# Shaping an antibody Fv against a Streptosporangiaceae lysozyme

The target was a lysozyme from Streptosporangiaceae, possibly a single domain of the full protein. The site comprised a helical stretch from Thr43 to Arg51, the adjoining Gly53 to Arg56 segment, the loop around Arg80, and Leu183 and Leu187 with nearby residues.

Target sequence: MIQGIDVSDWQGAIDWSAQAETDMEFAFARATEGDGVVDARFTENWAAMGRSGLVRGAYHVARPDGDPLTQARHFLDTVRLAPGDLAAVEFKRGDALPADRVAAFGRRWCAEVARRCGLRPLVWTHAHFAAEGHCEGLETYPLWITAPGHPMGRPAVPPPWHSWTIHQYAGSPIDLDFFAGTLAELLALGAPDKRAK

Starting Fv: VH: QVQLVQSGAEVKKPGSSVKVSCKASGYKPIINYYHWVRQAPGQGLEWIGYIIPVIGITEYNQNFKDKATITADESTNTAYMELSSLRSEDTAFYFCARGRFGLDYWGQGTTVTVSS VL: DIQLTQSPSSLSASVGDRVTMSCKSSQSVYDSYEKINLLAWYQQKPGKAPKLLIYWGSKLESGVPSRFSGSGSGTDFTLTISSLQPEDIATYYCHQDYDGVTFGGGTKLEIK

Predicted complex (target, then binder):
Amino acid sequence: MIQGIDVSDWQGAIDWSAQAETDMEFAFARATEGDGVVDARFTENWAAMGRSGLVRGAYHVARPDGDPLTQARHFLDTVRLAPGDLAAVEFKRGDALPADRVAAFGRRWCAEVARRCGLRPLVWTHAHFAAEGHCEGLETYPLWITAPGHPMGRPAVPPPWHSWTIHQYAGSPIDLDFFAGTLAELLALGAPDKRAK
Amino acid sequence: QVQLVQSGAEVKKPGSSVKVSCKASGYKPIINYYHWVRQAPGQGLEWIGYIIPVIGITEYNQNFKDKATITADESTNTAYMELSSLRSEDTAFYFCARGRFGLDYWGQGTTVTVSS
Amino acid sequence: DIQLTQSPSSLSASVGDRVTMSCKSSQSVYDSYEKINLLAWYQQKPGKAPKLLIYWGSKLESGVPSRFSGSGSGTDFTLTISSLQPEDIATYYCHQDYDGVTFGGGTKLEIK
């Protein structure tokens, strides 16, 4: 059983050494949103997560009414991924665009991060948003499904996915996440060690 | 609490090798940097290298690339450092330490004495 | 390779004195992504392992007395003891992990 948390500046100050003493094994922090926003606590969270020994991840909040490559660049200008670090996109906003345009945004953002970092970013979304066609072509990226109304490890899996990777199963007092695999599989989702070969 | 317990003192002849162990206990997090640091008598601290066992990454001080080999056994939470082709100038205290962005836990140290 | 130069190499002071010591790096240890200085300070007493005092240039490690403080950025760093206590007799090392890992040569602090 591999569990984690996810946070943004909304949670305020986090005692990361205390979190590392719990059963939690990974954590995500909000890094960026759109083409210019940096989470007010990202650098504090990111550095402290790195010191804590948790598997750390950073996520971008997608704004599909903007340019996907500009947003991917903004994310990667803000976040430097060390080996084993994870990346994700929070993908729940349509910005009043047709679903196929939102899906095209997601594909371009994910492909650019994958190209630059050598990993496949996780796509965080909820079943309703995905079922409306916003996530077409994203099934090749691991699904981080938010489904707090479902038992841990038993979320409904929306199209286009056939399986889930992380289940956000609770949101109070903090977002709680469950990873469906082994520790080795979790680390394999992370940035590769380019120096090793 | 995190504790790092090192293997006991070693007395070695020139040209031989030595392997020092560092067993961690009270450890919960899975990303852990185990460092090795030496201190010759009356001298300062000198970094040898580190290992991140769960990822399998090592990094070495250039001066020790041909001298030291750092390994780990995740099943026993134990890091190892092997020194080869020992010379009298390898006589030192050898510490293991843990941490990223600062070494917050240290072993008690292991004396390695290389006598001719 | 980043070199750390500590000064002075030794220093004598009286109990109650404000004590400062310097660590200068051959290049910046500021991480623009993490927004931190990758510079730490350690206290080592004879026959003992080093003890972490300060990390990120200025952050006090848990359990370390508040008379210790770190300052500086980039290439120039200072460790300060605001009121020297007898138990502060030690050698002090700075340490960087921005590019590889390096320790400074140390500052030996003695009571006058």

All structures and binding outcomes here were computed, and none was measured. Antibody residues are marked HC (heavy chain) or LC (light chain) and numbered sequentially along each chain; unmarked residues belong to the target. Each design was built on, and compared with, the best so far, the incumbent.

## 1. HC Arg100Ser, LC Tyr33Val and LC Glu34Tyr

HC Arg100, in CDR-H3, lay against Gly50, near the like charge of Arg56. In CDR-L1, LC Tyr33 rested on Asp77, Val79 and Arg80, while LC Glu34 hydrogen-bonded to Trp46 and paired with Arg56.

Predicted affinity fell sharply, and the starting Fv remained the incumbent. No reliable pose emerged, so the loss could not be traced to any one substitution.

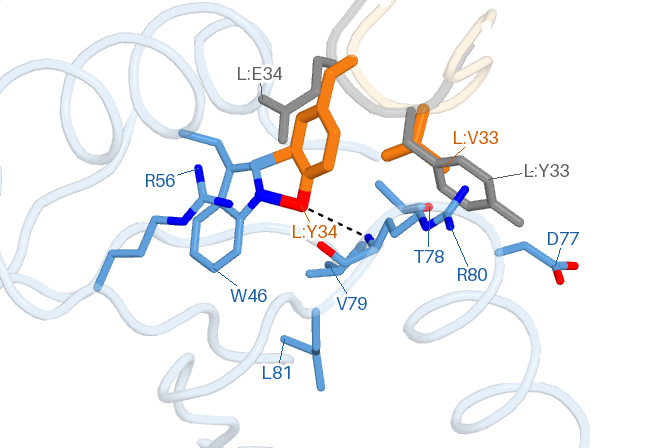
LC Glu34Tyr and LC Tyr33Val near Trp46, Arg56 and Asp77 to Leu81, with old side chains gray, new ones orange and target residues blue. Dashes in these pictures mark polar contacts in a single prediction; the text counts only contacts that most of the models share.

## 2. HC Ile30Pro and LC Glu34Leu

HC Ile30, in CDR-H1, touched Val55 and Leu183 and shared a backbone hydrogen bond with Gly53. LC Glu34 had its polar links to Trp46 and Arg56.

The pair brought a predicted gain and became the incumbent. HC Pro30, which has no amide hydrogen to donate, gave up the Gly53 bond and settled against Glu25, Leu54 and Leu183. LC Leu34 met Trp46 and Ala47. Elsewhere, HC Tyr27 reached Ala20 and HC Ile31 reached Leu187. Nonpolar packing apparently outweighed the lost polar bonds, though neither substitution was tested alone.

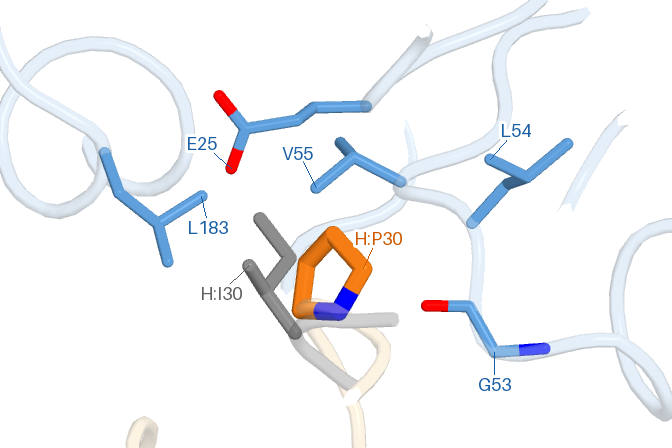
HC Ile30Pro beside Glu25, Gly53, Leu54, Val55 and Leu183.

## 3. HC Ile31Val, LC Lys35Tyr and LC Tyr55Leu

HC Ile31 bonded backbone to backbone with Gly53 and contacted Gly53, Val55 and Leu187. LC Lys35 touched Thr43, and the framework residue LC Tyr55 lay against Arg51.

This design was less likely to bind, by the model, and was dropped. The new LC residues kept their partners, but HC Val31, one carbon shorter, retained only the backbone bond and the Val55 contact. HC Phe101 also lost its hydrogen bond to Arg51. Thinner packing may have contributed.

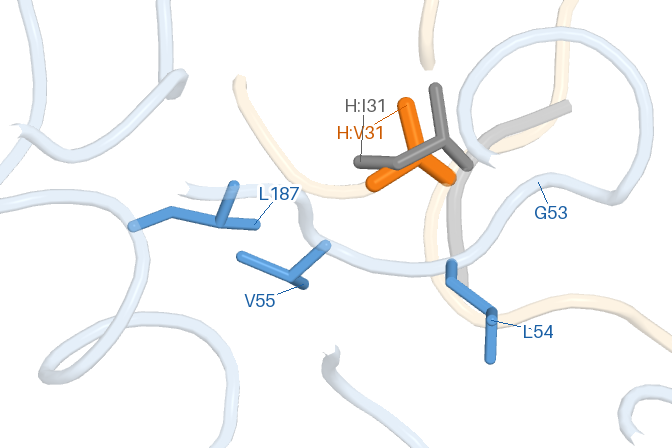
HC Ile31Val with Gly53, Leu54, Val55 and Leu187.

## 4. HC Pro29His and HC Asp104Tyr

HC Pro29 sat on Gly53, and HC Asp104, in CDR-H3, formed a salt bridge with Arg51.

The substitutions were predicted to destabilize the complex and were not kept. HC His29 still touched Gly53, and HC Tyr104 lay against Arg51 and bonded to its backbone. However, the salt bridge was gone, as were the backbone hydrogen bonds from HC Arg100 and HC Gly102 to Arg51. The aspartate probably helped position that arginine against the loop.

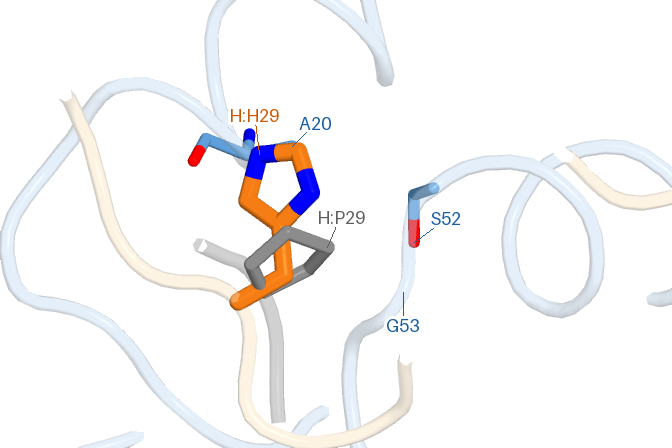
HC Pro29His near Ala20, Ser52 and Gly53.

## 5. HC Pro29Lys, HC Ile57Lys and HC Gly102Glu

HC Pro29 contacted Gly53, HC Ile57 in CDR-H2 contacted Pro83 and Asp193, and the backbone of HC Gly102 bonded to Arg51.

A large predicted loss left the incumbent in place. The model found no convincing pose. Placing long, charged side chains at close-fitting positions may have been costly, but there were no contacts to confirm it.

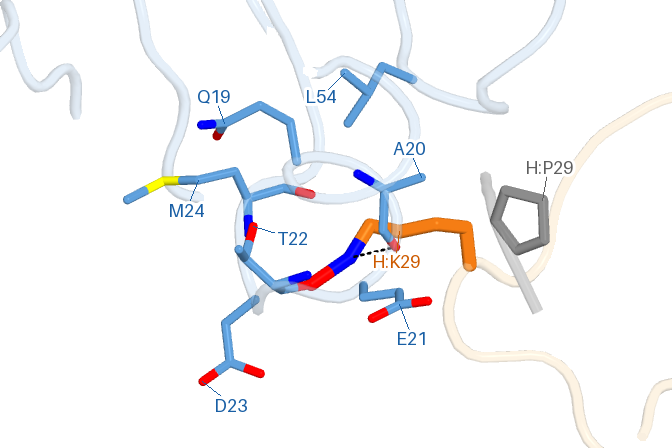
HC Pro29Lys with Gln19 to Met24 and Leu54.

## 6. HC Pro30Ser and LC Asp97Tyr

HC Pro30 nestled against Glu25, Leu54 and Leu183. LC Asp97, in CDR-L3, had no consistent partner on the target.

Predicted affinity fell, and both were discarded. HC Ser30 bonded to the backbones of Glu25 and Gly53 but lost Leu54, while LC Tyr97 made no lasting contact. Although LC Tyr33 gained hydrogen bonds, HC Arg100, HC Gly102 and HC Asp104 all lost their polar links to Arg51. The new bonds seemingly could not repay those losses.

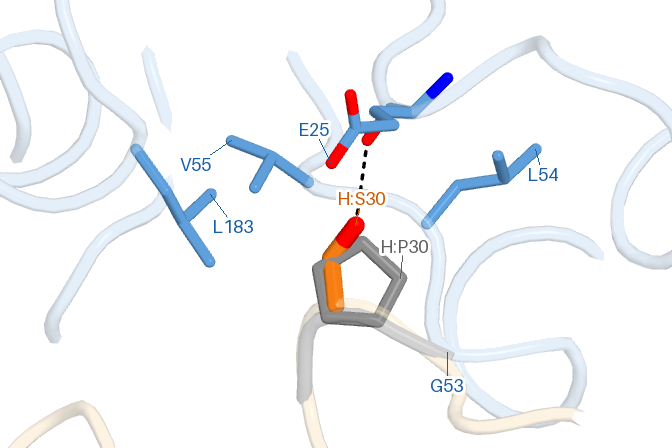
HC Pro30Ser among Glu25, Gly53, Leu54, Val55 and Leu183.

## 7. HC Val54Glu, HC Thr58Ile and HC Phe101Tyr

In CDR-H2, HC Val54 touched Leu183 and Leu187, while HC Thr58 made no regular contact. HC Phe101 lay on Arg51 and bonded to it through its own backbone.

The model predicted improved binding, making this the incumbent. HC Tyr101 kept the Arg51 interactions and spread onto Ala47 and Gly50, whose minimal side chains leave room for a ring to lie against the helix. HC Glu54 only grazed Leu187, and HC Ile58 stayed clear. The tyrosine was thus the likeliest contributor, although it was not isolated.

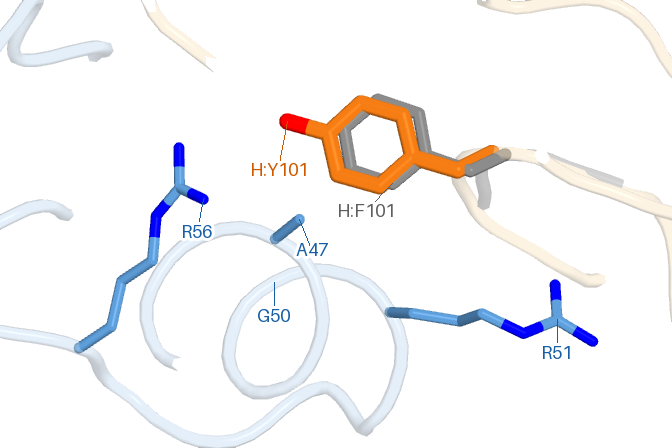
HC Phe101Tyr with Ala47, Gly50, Arg51 and Arg56.

## 8. HC Arg100Lys and LC Ile36Leu

HC Arg100 contacted Gly50 and bonded through its backbone to Arg51, still close to Arg56. LC Ile36 just brushed Ala47.

Predicted affinity was essentially unchanged, so the incumbent stood. HC Lys100 preserved the backbone bond and the positive charge near Arg56, and LC Leu36 remained peripheral. Some contacts disappeared, including packing on Gly50 and the backbone bond from HC Tyr101 to Arg51, at little apparent cost.

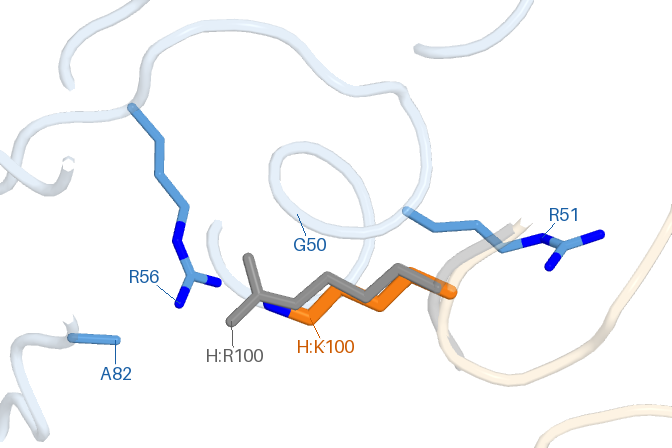
HC Arg100Lys near Gly50, Arg51, Arg56 and Ala82.

## 9. HC Glu54Val and HC Ile55Leu

HC Glu54 made marginal contact with Leu187, and its neighbour HC Ile55 rested on Pro83.

There was no clear predicted gain or loss, and neither was adopted. HC Val54 recovered Leu183 and Leu187, while HC Leu55 exchanged Pro83 for Leu187. The added hydrophobic contact brought no net benefit, suggesting that HC position 54 mattered little.

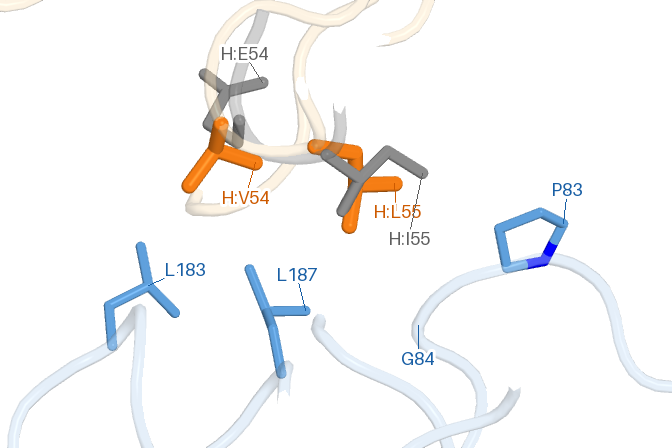
HC Ile55Leu and HC Glu54Val with Pro83, Gly84, Leu183 and Leu187.

## 10. HC Ile55Met and HC Tyr101Ile

HC Ile55 touched Pro83. HC Tyr101 covered Ala47, Gly50 and Arg51, with a backbone bond to the arginine.

This design was far less likely to bind, by the model, and was set aside. HC Met55 kept Pro83 and added Gly84, but HC Ile101 retained only the backbone bond. A short, branched side chain probably could not replace a flat ring across the helix.

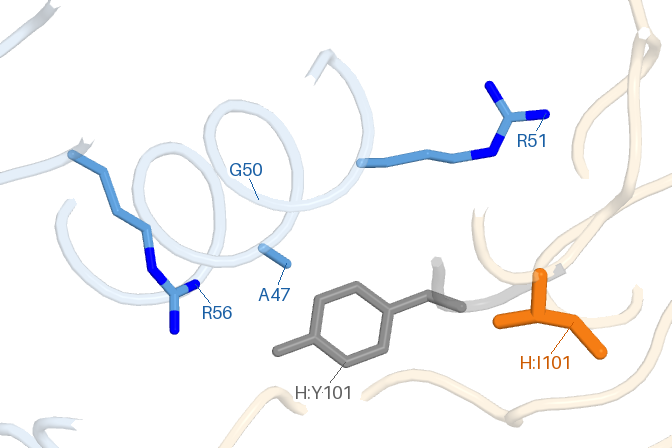
HC Tyr101Ile beside Ala47, Gly50, Arg51 and Arg56.

## 11. HC Tyr101Leu, LC Tyr33Phe and LC Tyr55Gln

HC Tyr101 lay across Ala47, Gly50 and Arg51, LC Tyr33 across Thr78, Val79 and Arg80, and LC Tyr55 against Arg51.

The combination was predicted to impair binding severely, and the incumbent stayed. No trustworthy pose was obtained. Removing aromatic rings from around Arg51 was a plausible cause, consistent with design 10.

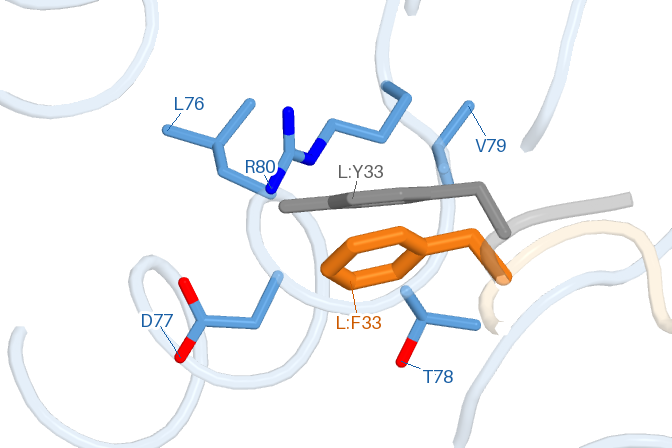
LC Tyr33Phe along Leu76 to Arg80.

## 12. HC Tyr27Val, HC Arg100Leu and LC Tyr55Glu

HC Tyr27 touched Ala20, and LC Tyr55 touched Arg51. HC Arg100 lay on Gly50, near Arg56, with its backbone bonded to Arg51.

Predicted affinity dropped steeply, so none was carried forward. HC Leu100 kept its contacts while removing the like charge, and LC Glu55 gained a salt bridge with Arg51. Yet HC Val27 lost hold of the target, and HC Tyr101 came away from Gly50 and Arg51. Better charge pairing apparently could not replace aromatic packing.

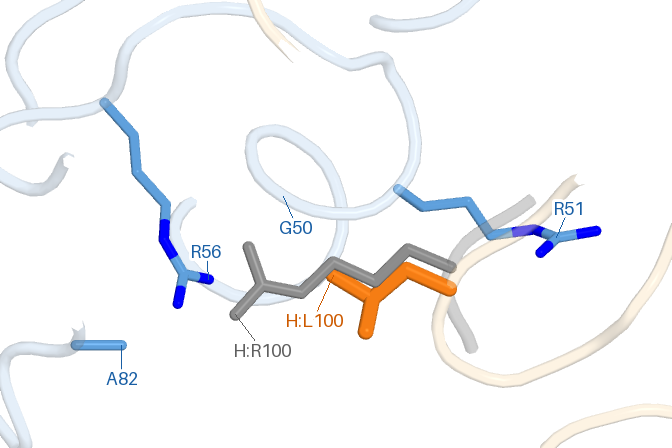
HC Arg100Leu with Gly50, Arg51, Arg56 and Ala82.

## 13. HC Ile55Leu, HC Gly102Ala and LC Tyr33Phe

HC Ile55 contacted Pro83, the HC Gly102 backbone bonded to Arg51, and LC Tyr33 rested on Thr78, Val79 and Arg80.

These were predicted to stabilize the complex, giving a new incumbent. HC Leu55 now spanned Pro83 and Leu187. HC Ala102 kept the backbone bond, though HC Tyr101 lost its own, and LC Phe33 held the same loop without a hydroxyl. Broader packing or a stiffer CDR-H3 may have helped, but the leucine had brought no net gain in design 9, so credit remained uncertain.

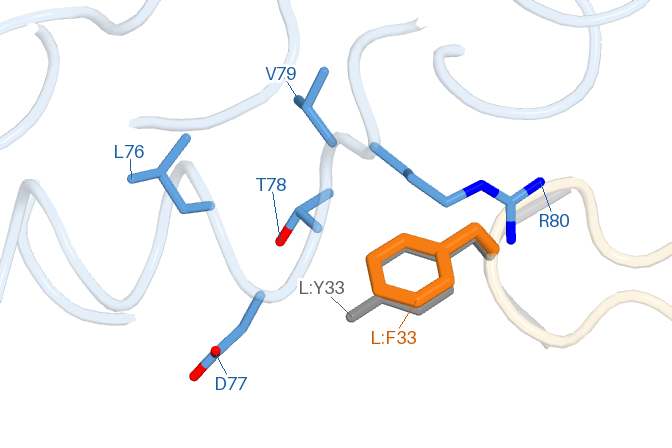
LC Tyr33Phe against Leu76 to Arg80.

## 14. HC Leu55Asp and LC Lys35Gly

HC Leu55 bridged Pro83 and Leu187, and LC Lys35 touched Thr43.

The result was a large predicted loss, and the incumbent was retained. Neither new residue held a steady contact, and the pose shifted. HC Ile57 left Asp193, and the salt bridges from HC Glu59 to Arg195 and LC Asp31 to Arg80 broke. A carboxylate probably suited the nonpolar patch poorly, while glycine may have loosened CDR-L1.

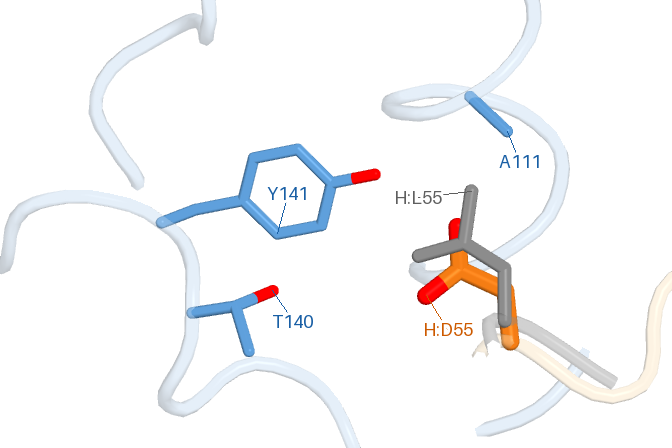
HC Leu55Asp, with the old binder laid onto the new pose and Ala111, Thr140 and Tyr141 drawn.

## What the predictions favor at this site

Design 13 was the best overall, with a confidently modelled interface and predicted binding far above the start. It carried HC Ile30Pro, Val54Glu, Ile55Leu, Thr58Ile, Phe101Tyr and Gly102Ala, plus LC Tyr33Phe and Glu34Leu.

Final Fv: VH: QVQLVQSGAEVKKPGSSVKVSCKASGYKPPINYYHWVRQAPGQGLEWIGYIIPELGIIEYNQNFKDKATITADESTNTAYMELSSLRSEDTAFYFCARGRYALDYWGQGTTVTVSS VL: DIQLTQSPSSLSASVGDRVTMSCKSSQSVYDSFLKINLLAWYQQKPGKAPKLLIYWGSKLESGVPSRFSGSGSGTDFTLTISSLQPEDIATYYCHQDYDGVTFGGGTKLEIK

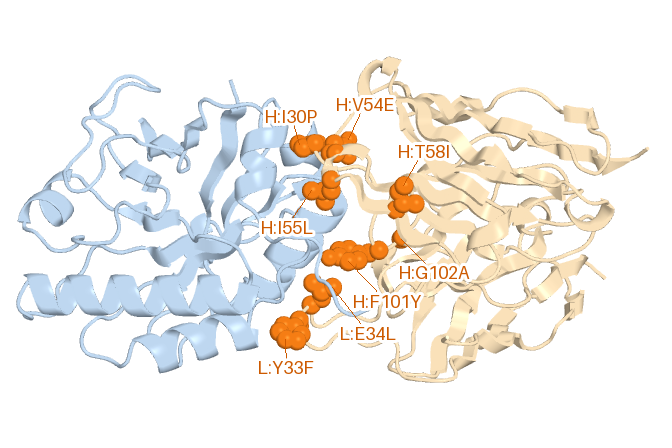
The final complex, with the target pale blue, the binder pale orange and side chains differing from the start as orange spheres.

The predictions favored enclosing Arg51 with both rings and acids: HC Tyr101, LC Tyr55 and LC Trp56 for packing, and HC Asp104 and LC Glu61 for salt bridges. The CDR-H3 backbone added hydrogen bonds, with a small residue at HC 102. HC Tyr101 also covered Ala47 and Gly50 and, in the final model, hydrogen-bonded to Arg56.

The surface around Leu54, Val55, Pro83, Leu183 and Leu187 favored nonpolar partners: HC Pro30, Ile31, Leu55 and Ile57, with HC Pro29 on Gly53. At the margins, the best design placed rings at HC 27 and LC 33, leucine at LC 34, and acids at HC 59 and LC 31 opposite Arg195 and Arg80. HC 54 tolerated valine or glutamate, and HC 100 arginine or lysine.

Since substitutions came in groups, individual preferences remain inferences. On that basis, the predictions argue against aliphatic residues at HC 101, charges at HC 29, 55 or 57, and giving up the rings or acids around Arg51, even for a new polar bond.